Engineer: The target is a pentapeptide repeat-containing protein from Nostoc: MTPRVLKQTEINLLWQNLDSAKGKEYSLARIQALEKLVKAGESLASRDFRNTDLSSAKLRGADLRGADLSGAKLRNTDLRNTDLSSAKLSGADLSGADLSGADLRYAKNPTPEQVKSANSWKEAEYDEDFRTKLGLPPELAK
The starting design is a 73-residue minibinder: DLKAAVKAKVAAAKANGNEDDVDEADLIEILFDMEDTLELLQQSGGKNYDTLMRRLRRQMRQFKRKLAKKLAQ

The predicted pose of the binder on its target:
């Protein structure tokens, strides 16, 4: 049995640490705070991560709907089963990230080169127009 | 414990490059992820209910997608 529920005071402190972080340079402490928030079931929807270095973060299952990841460094980030729908991805670096099961439908400004730099990019979800640009067949089942 | 044994088998399957073994390992890993999400839902007293339910539904969707692709082979 794994207790994963955090007290609200702990969650508030994690958000304070994340909100006070400078968004451009790598910070292990801030990555760990982000990972704890995701594990606790906190949503990252619509948050501003522009030009933020999130490299190697373990974000599996994160809710990133509509997040602004423009220019973010996401190298080797675990993005399996994340909800990236409507996220802004202009200039984001996805090299080596794991996109298996990630939802990129309606993502804003992705490029085929950007997405193909990630691992398991064929296993992510895309809208049909972007699947064509990626050279993928139509989705078999919904 | 079972999670540790499964993780070791998942790592071995991915290193081996056998596509069927990797698919089976991925499906099992999603099941453990769903169990973890259900545990959080049960223990959280309603906290983050919407986010955790969306996570669970996406995990189920990805399980179904991968299983359907495997069965279509």
């Amino acid at each position: 049995m794994t207790p994963r529920v955090l007290k609200q005071t702990e969650i508030n402190l994690l958000w304070q640490n994340l909100d006070s972080a400078k968004g451009k340079e790598y910070s292990l402490a801030r990555i760990q705070a982000l990972e704890k928030l995701v594990k606790a079931g906190e949503s990252l929807a619509s948050r501003d991560f522009r030009n933020t270095d999130l490299s190697s973060a373990k974000l599996r299952g994160a809710d990133l709907r509509g997040a602004d990841l423009s220019g973010a460094k996401l190298r080797n980030t675990d993005l399996r089963n994340t909800d990236l729908s409507s996220a802004k991805l202009s200039g984001a670096d996805l090299s080596g990230a794991d996109l298996s099961g990630a939802d990129l439908r309606y993502a804003k400004n992705p490029t085929p080169e950007q997405v193909k730099s990630a691992n398991s990019w064929k296993e992510a979800e895309y809208d049909e127009d972007f699947r064509t640009k990626l050279g993928l067949p139509p989705e078999l089942a919904k | 414990d079972l999670k540790a044994a499964v993780k070791a088998k998942v790592a071995a399957a991915k290193a081996n490059g056998n596509e069927d073994d990797v698919d089976e390992a991925d499906l099992i890993e999603i099941l453990f992820d769903m169990e973890d999400t259900l545990e959080l839902l049960q223990q959280s007293g309603g906290k983050n209910y919407d986010t955790l339910m969306r996570r669970l539904r996406r995990q189920m969707r990805q399980f179904k997608r991968k299983l359907a692709k495997k069965l279509a082979q």
Where do they meet?

Analyst: The binder's third helix lies across target loops carrying Gly61, Asn81, Asp83, Glu123 and Glu125. Its second helix faces the target's Arg60 and Arg80, and the loop between those helices reaches the target's Gln8 and Glu42. All structures and binding outcomes here are computational predictions, not measurements.

Engineer: What's the likely effect of changing the binder's threonine 51 to tyrosine, arginine 54 to aspartate and glutamine 62 to serine?

Analyst: Likely a large loss in binding. Tyr51 trades the target's Ser43 for contacts around Gly61 and Asp63, Asp54 leaves target Arg65, and Ser62 hydrogen-bonds to target Asn81 instead of Glu125. The binder's Glu29 also loses its salt bridge to target Arg60.

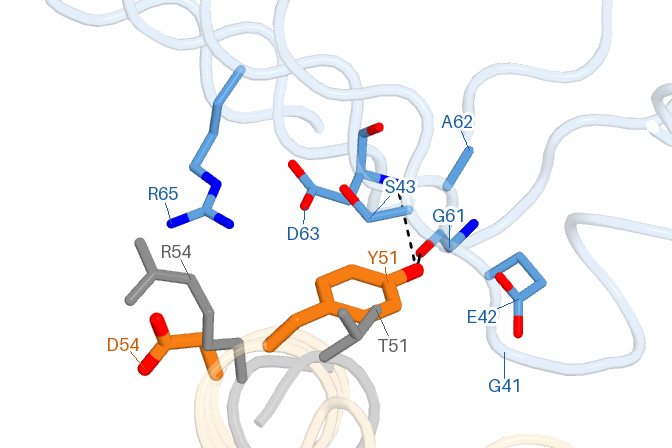
Threonine 51 to tyrosine and arginine 54 to aspartate near target Ser43, Asp63 and Arg65, with old side chains gray, new ones orange and target residues blue. Only one of the repeated predictions is pictured each time, with dashes for its possible hydrogen bonds; the text goes by what most predictions agree on, which may be fewer bonds.

Engineer: Characterise the outcome of asparagine 48 to arginine with arginine 61 to asparagine.

Analyst: Severely impaired binding is predicted, with no reliable placement of the binder. In the starting design, Asn48 hydrogen-bonds to the target's Ala40, Gly41 and Glu42, while Arg61 pairs with target Glu125. Either loss could matter.

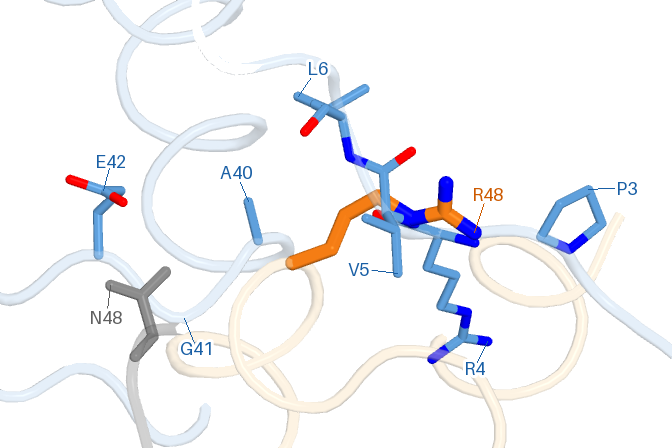
Asparagine 48 to arginine, overlaid on the earlier pose near target Ala40, Gly41 and Glu42.

Engineer: How's binding affected by glutamate 29 to aspartate and leucine 40 to tryptophan?

Analyst: Negatively, in the prediction. Trp40 settles against the target's Pro3, Lys39 and Ala40, where leucine made little contact. But Asp29 loses the salt bridges to target Arg60 and Arg80, perhaps because it keeps the charge without the reach.

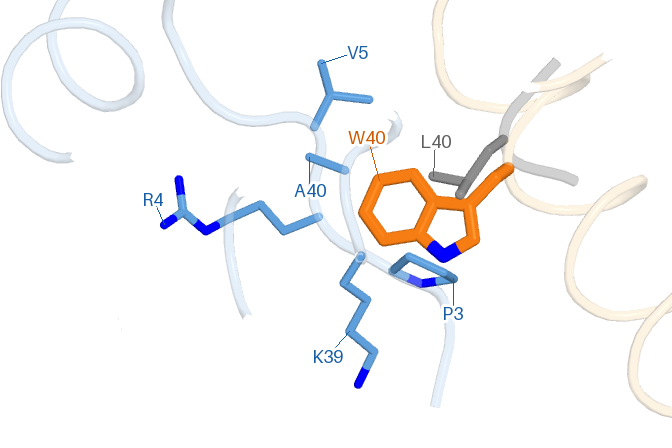
Leucine 40 to tryptophan beside target Pro3, Lys39 and Ala40.

Engineer: Where does a variant with lysine 47 to methionine, threonine 51 to proline and glutamine 62 to lysine land against the current lead?

Analyst: Far below it computationally, and its position is uncertain. Methionine cannot reproduce Lys47's hydrogen bond to target Gln8, proline may distort the third helix, and lysine may fit poorly where Gln62 rests on target Asn81 and Gly101.

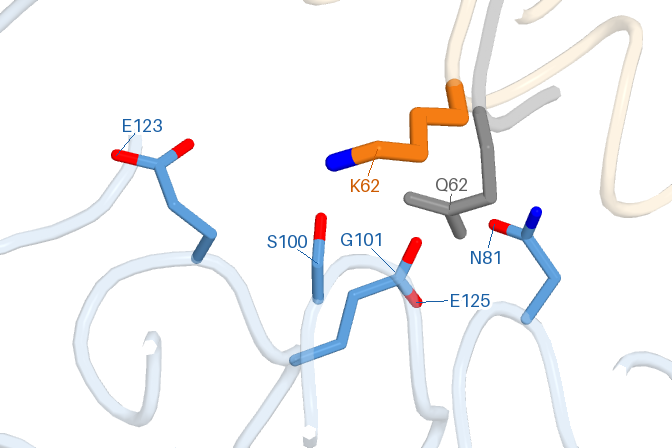
Glutamine 62 to lysine near target Asn81, Gly101 and Glu125.

Engineer: Suppose we introduce lysine 47 to glycine, arginine 54 to phenylalanine and lysine 69 to alanine. What happens?

Analyst: Binding would probably weaken sharply, and no dependable complex emerges. The variant removes side chains that meet the target's Gln8, Arg65 and Glu123, respectively, including Lys69's salt bridge. Their contributions can't be separated.

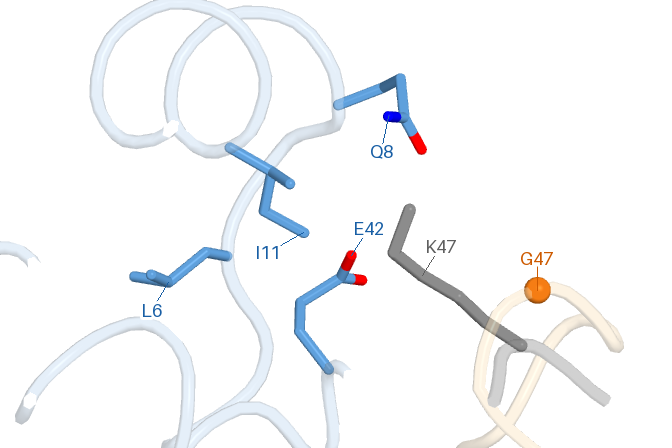
Lysine 47 to glycine, overlaid on the earlier pose near target Gln8 and Ile11.

Engineer: Do glutamate 29 to valine, arginine 55 to alanine and arginine 58 to lysine strengthen the hold?

Analyst: No, predicted binding gets much weaker, with no clear docking position. Valine cannot form Glu29's salt bridges. Arg55 hydrogen-bonds to the target backbone at Val38 and Gly61, and Arg58 at Gly61 and Asn81 while pairing with Asp83. Lysine keeps the charge but lacks arginine's broad array of hydrogen-bond donors.

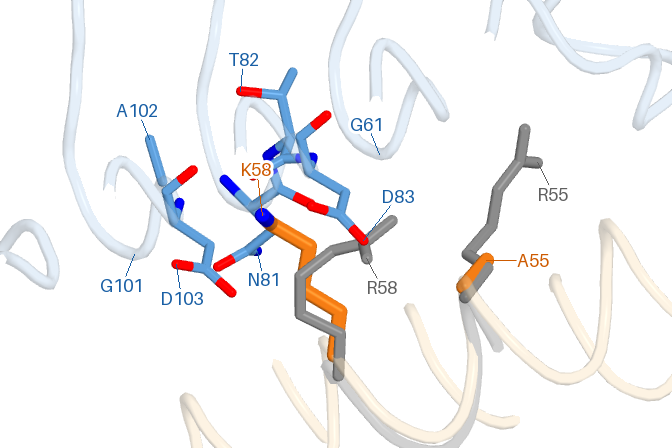
Arginine 58 to lysine and arginine 55 to alanine, overlaid on the earlier pose near target Gly61, Asn81 and Asp83.

Engineer: What's the likely effect of aspartate 33 to tyrosine with asparagine 48 to histidine?

Analyst: Likely a heavy loss, leaving the arrangement unresolved. Tyrosine removes the charge that pairs Asp33 with target Arg60, and histidine's ring may not reproduce Asn48's hydrogen bonds around target Gly41.

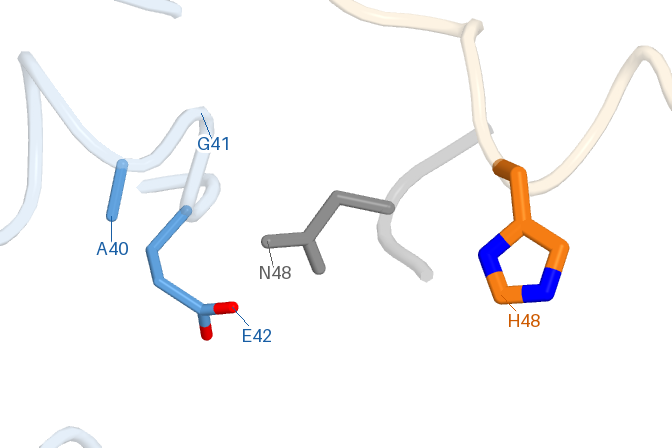
Asparagine 48 to histidine near target Ala40, Gly41 and Glu42.

Engineer: Characterise lysine 14 to tyrosine, aspartate 33 to tyrosine and arginine 55 to asparagine together.

Analyst: Greatly impaired binding is expected, without a trustworthy fit. Replacing Lys14 removes a positive charge near target Arg80, which could help. However, Asp33's salt bridge goes too, and asparagine is probably too short for Arg55's backbone hydrogen bonds.

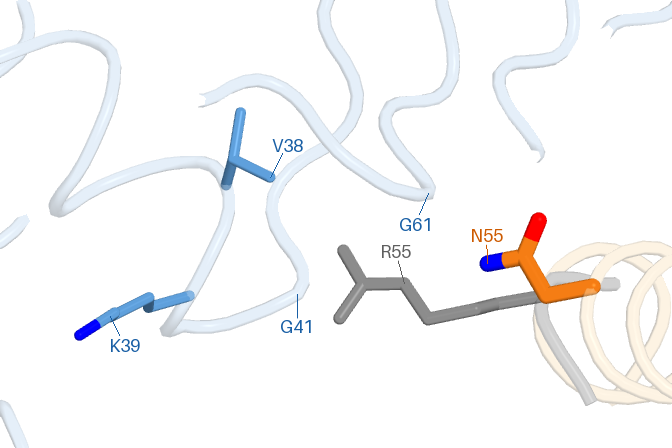
Arginine 55 to asparagine near target Val38 and Gly61.

Engineer: How's binding affected by threonine 51 to valine and arginine 55 to glutamate?

Analyst: Very negatively in the model, which cannot place the binder with confidence. Valine is close in size to Thr51, which rests on target Ser43. Glutamate seems the harsher substitution, since it cannot donate Arg55's hydrogen bonds to the target's backbone carbonyls.

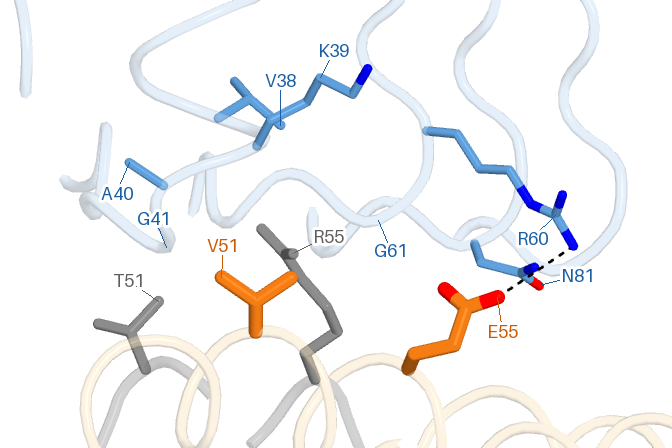
Arginine 55 to glutamate and threonine 51 to valine near target Val38, Gly41 and Gly61.

Engineer: Where does glutamine 59 to glutamate with glutamine 62 to asparagine land?

Analyst: Above the current lead in predicted binding, so both substitutions carry forward. Glu59 leans on target Asn81, whereas Gln59 had no stable partner. Asn62 exchanges the hydrogen bond to target Glu125 for bonds to Asn81 and Ser100, and the binder's Lys66 also reaches Ser100. The shorter amide may suit these loops, though either substitution could be responsible.

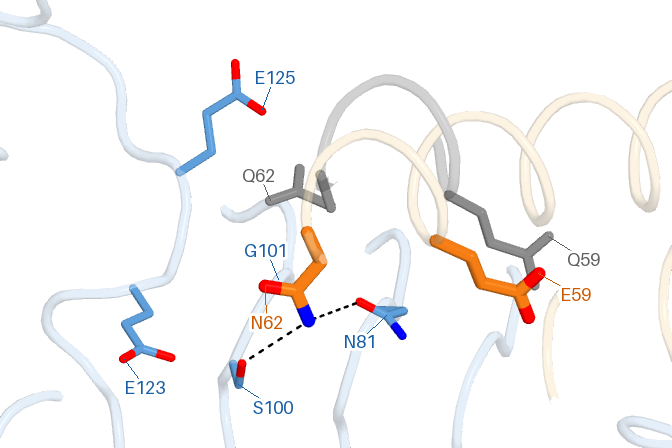
Glutamine 62 to asparagine and glutamine 59 to glutamate near target Asn81, Ser100 and Gly101.

Engineer: Suppose we add lysine 3 to arginine, glutamate 39 to alanine and arginine 57 to glycine?

Analyst: Binding would likely improve, making this the current lead. The contacts don't explain why. Binder position 3 grazes target Met1 either way, Ala39 loses a faint contact with target Thr2, and position 57 has no consistent partner. Glu29 even gives up target Arg60, keeping Arg80.

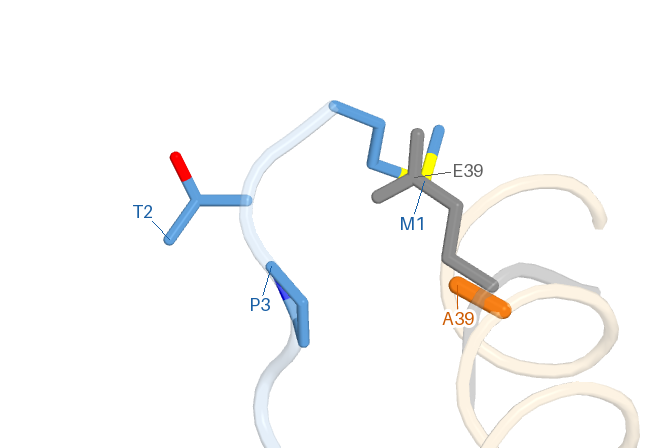
Glutamate 39 to alanine near target Met1, Thr2 and Pro3.

Engineer: Do lysine 47 to arginine and threonine 51 to isoleucine strengthen the hold?

Analyst: No, predicted binding stays roughly where it was. Arg47 keeps the salt bridge that Lys47 now makes with target Glu42, but drops Gln8. Ile51 fits more closely against target Ser43 and Asp63, while the binder's Asn48 and Leu52 lose packing on target Gly41. These shifts may cancel.

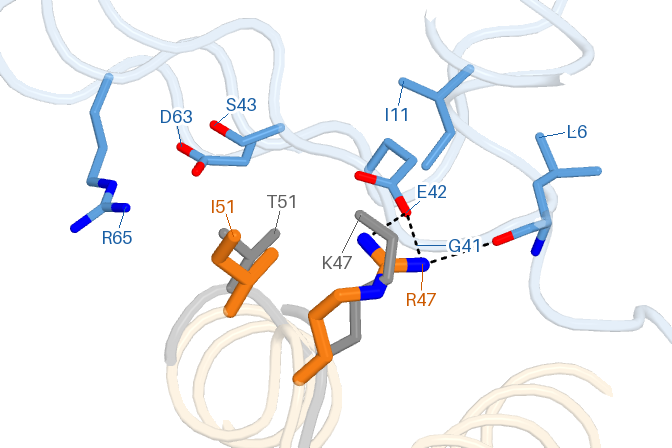
Threonine 51 to isoleucine and lysine 47 to arginine near target Glu42, Ser43 and Asp63.

Engineer: What's the likely effect of asparagine 16 to alanine and aspartate 21 to glutamate?

Analyst: Likely no real change. These positions, in the binder's first and second helices, make no lasting target contact before or after.

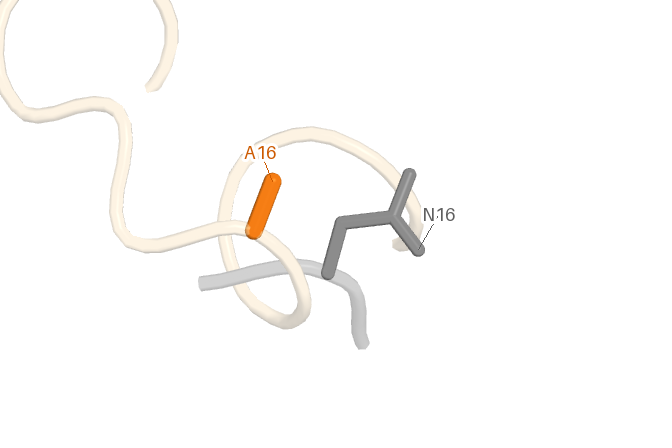
Asparagine 16 to alanine, with no target residue near enough to draw.

Engineer: Characterise lysine 47 to arginine paired with lysine 70 to tyrosine.

Analyst: Essentially unchanged binding is predicted. Arg47 retains target Glu42 and hydrogen-bonds to the backbone of Leu6 instead of to Gln8. Neither residue at position 70 engages the target. Either positive side chain seems acceptable at 47.

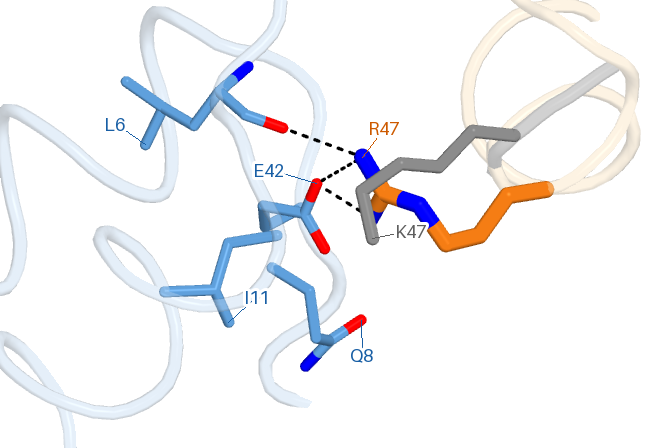
Lysine 47 to arginine near target Leu6, Gln8 and Glu42.

Engineer: How's binding affected by leucine 40 to isoleucine and lysine 66 to glutamate?

Analyst: Very negatively, by the prediction. Ile40 gains contact with target Pro3, but Glu66 forfeits the hydrogen bond to target Ser100 and the salt bridge to Glu123. Putting a negative charge near that glutamate is the likelier cause.

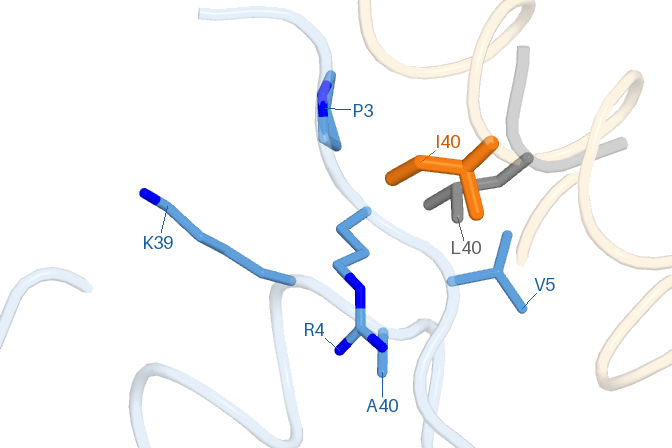
Leucine 40 to isoleucine near target Pro3, Lys39 and Ala40.

Engineer: Where does arginine 54 to tyrosine with arginine 58 to glycine land?

Analyst: Far below the current lead in the model, with no convincing bound arrangement. Tyrosine replaces an arginine lying against target Arg65. Glycine erases Arg58's backbone hydrogen bonds and its salt bridge to target Asp83, and may also loosen the helix.

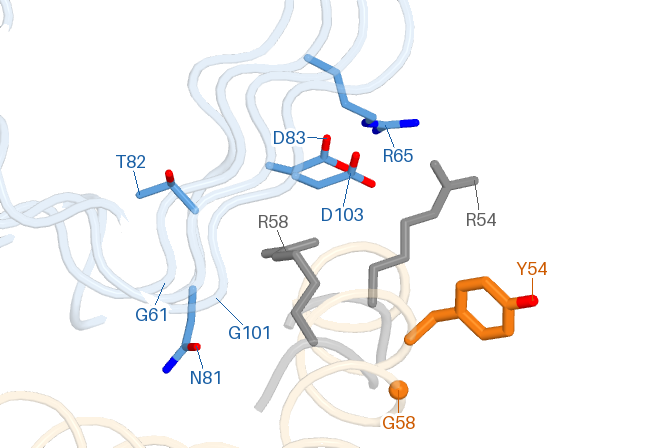
Arginine 58 to glycine and arginine 54 to tyrosine, overlaid on the earlier pose near target Arg65, Asn81 and Asp83.

Engineer: Suppose we introduce glutamate 29 to arginine and aspartate 33 to alanine?

Analyst: Binding would probably weaken greatly. The salt bridges to target Arg80 and Arg60 disappear, and Arg29 brings a like charge near Arg60. The binder's Glu59 picks up Arg60, apparently without compensating.

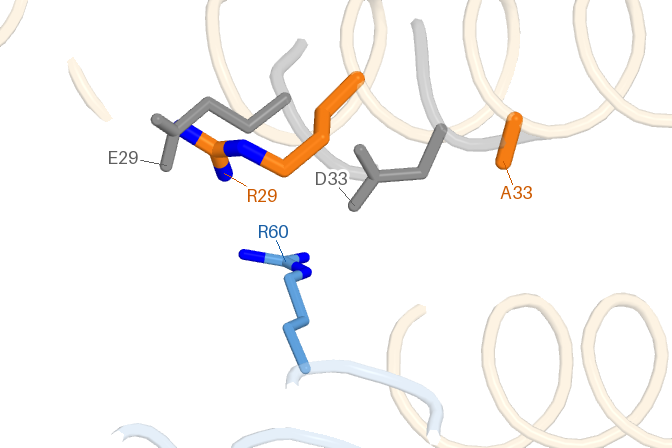
Glutamate 29 to arginine and aspartate 33 to alanine near target Arg60, with the old binder overlaid on the new pose.

Engineer: Do glutamate 35 to leucine and arginine 54 to glutamine strengthen the hold?

Analyst: No, expected binding stays about level. Position 35 remains out of steady contact. Gln54 sheds both the packing and the charge repulsion with target Arg65, which may offset each other. So Arg54 appears replaceable, although that doesn't clear the aspartate or aromatics tried there.

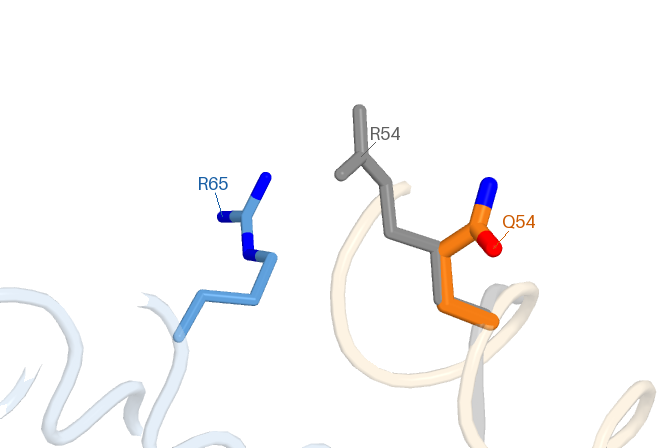
Arginine 54 to glutamine near target Arg65.

Engineer: Which design comes out best overall?

Analyst: The one combining glutamine 59 to glutamate, glutamine 62 to asparagine, lysine 3 to arginine, glutamate 39 to alanine and arginine 57 to glycine. It is predicted to bind better than the start, with a confidently modelled interface.
Its sequence is: DLRAAVKAKVAAAKANGNEDDVDEADLIEILFDMEDTLALLQQSGGKNYDTLMRRLGREMRNFKRKLAKKLAQ

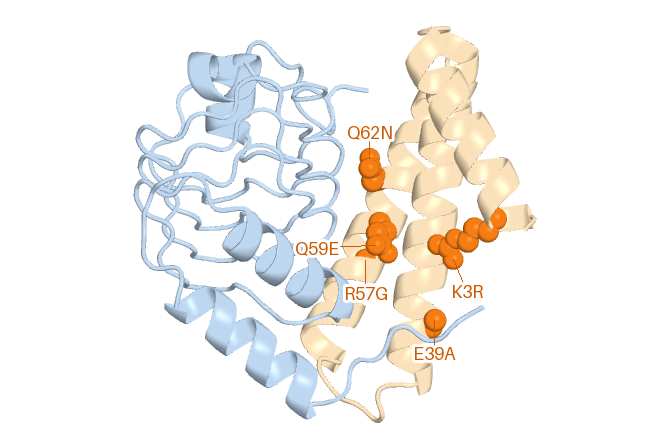
The final complex, with the target pale blue, the binder pale orange and side chains that differ from the start as orange spheres.

Engineer: What does this target want from a binder?

Analyst: Substitutions came in groups, so individual roles are inferred. The predictions favor arginines at binder positions 55 and 58, donating hydrogen bonds to the target backbone around Gly61, with Arg58 also pairing with Asp83. They favor Glu29 and Asp33 opposite the target's Arg80 and Arg60, and positive side chains at 61, 66 and 69 opposite its Glu125 and Glu123.

In the binder's loop, they favor lysine or arginine at 47 and asparagine at 48, near target Glu42. Glu59 together with Asn62 suits the target loops around Asn81 and Ser100. Positions 51 and 54 appear to tolerate isoleucine and glutamine, respectively.

The predictions argue against removing or reversing the paired charges, shortening the side chains at 29, 55 or 58, and enlarging Asn48. Extra packing at 40 or 51 brings no predicted gain in these combinations.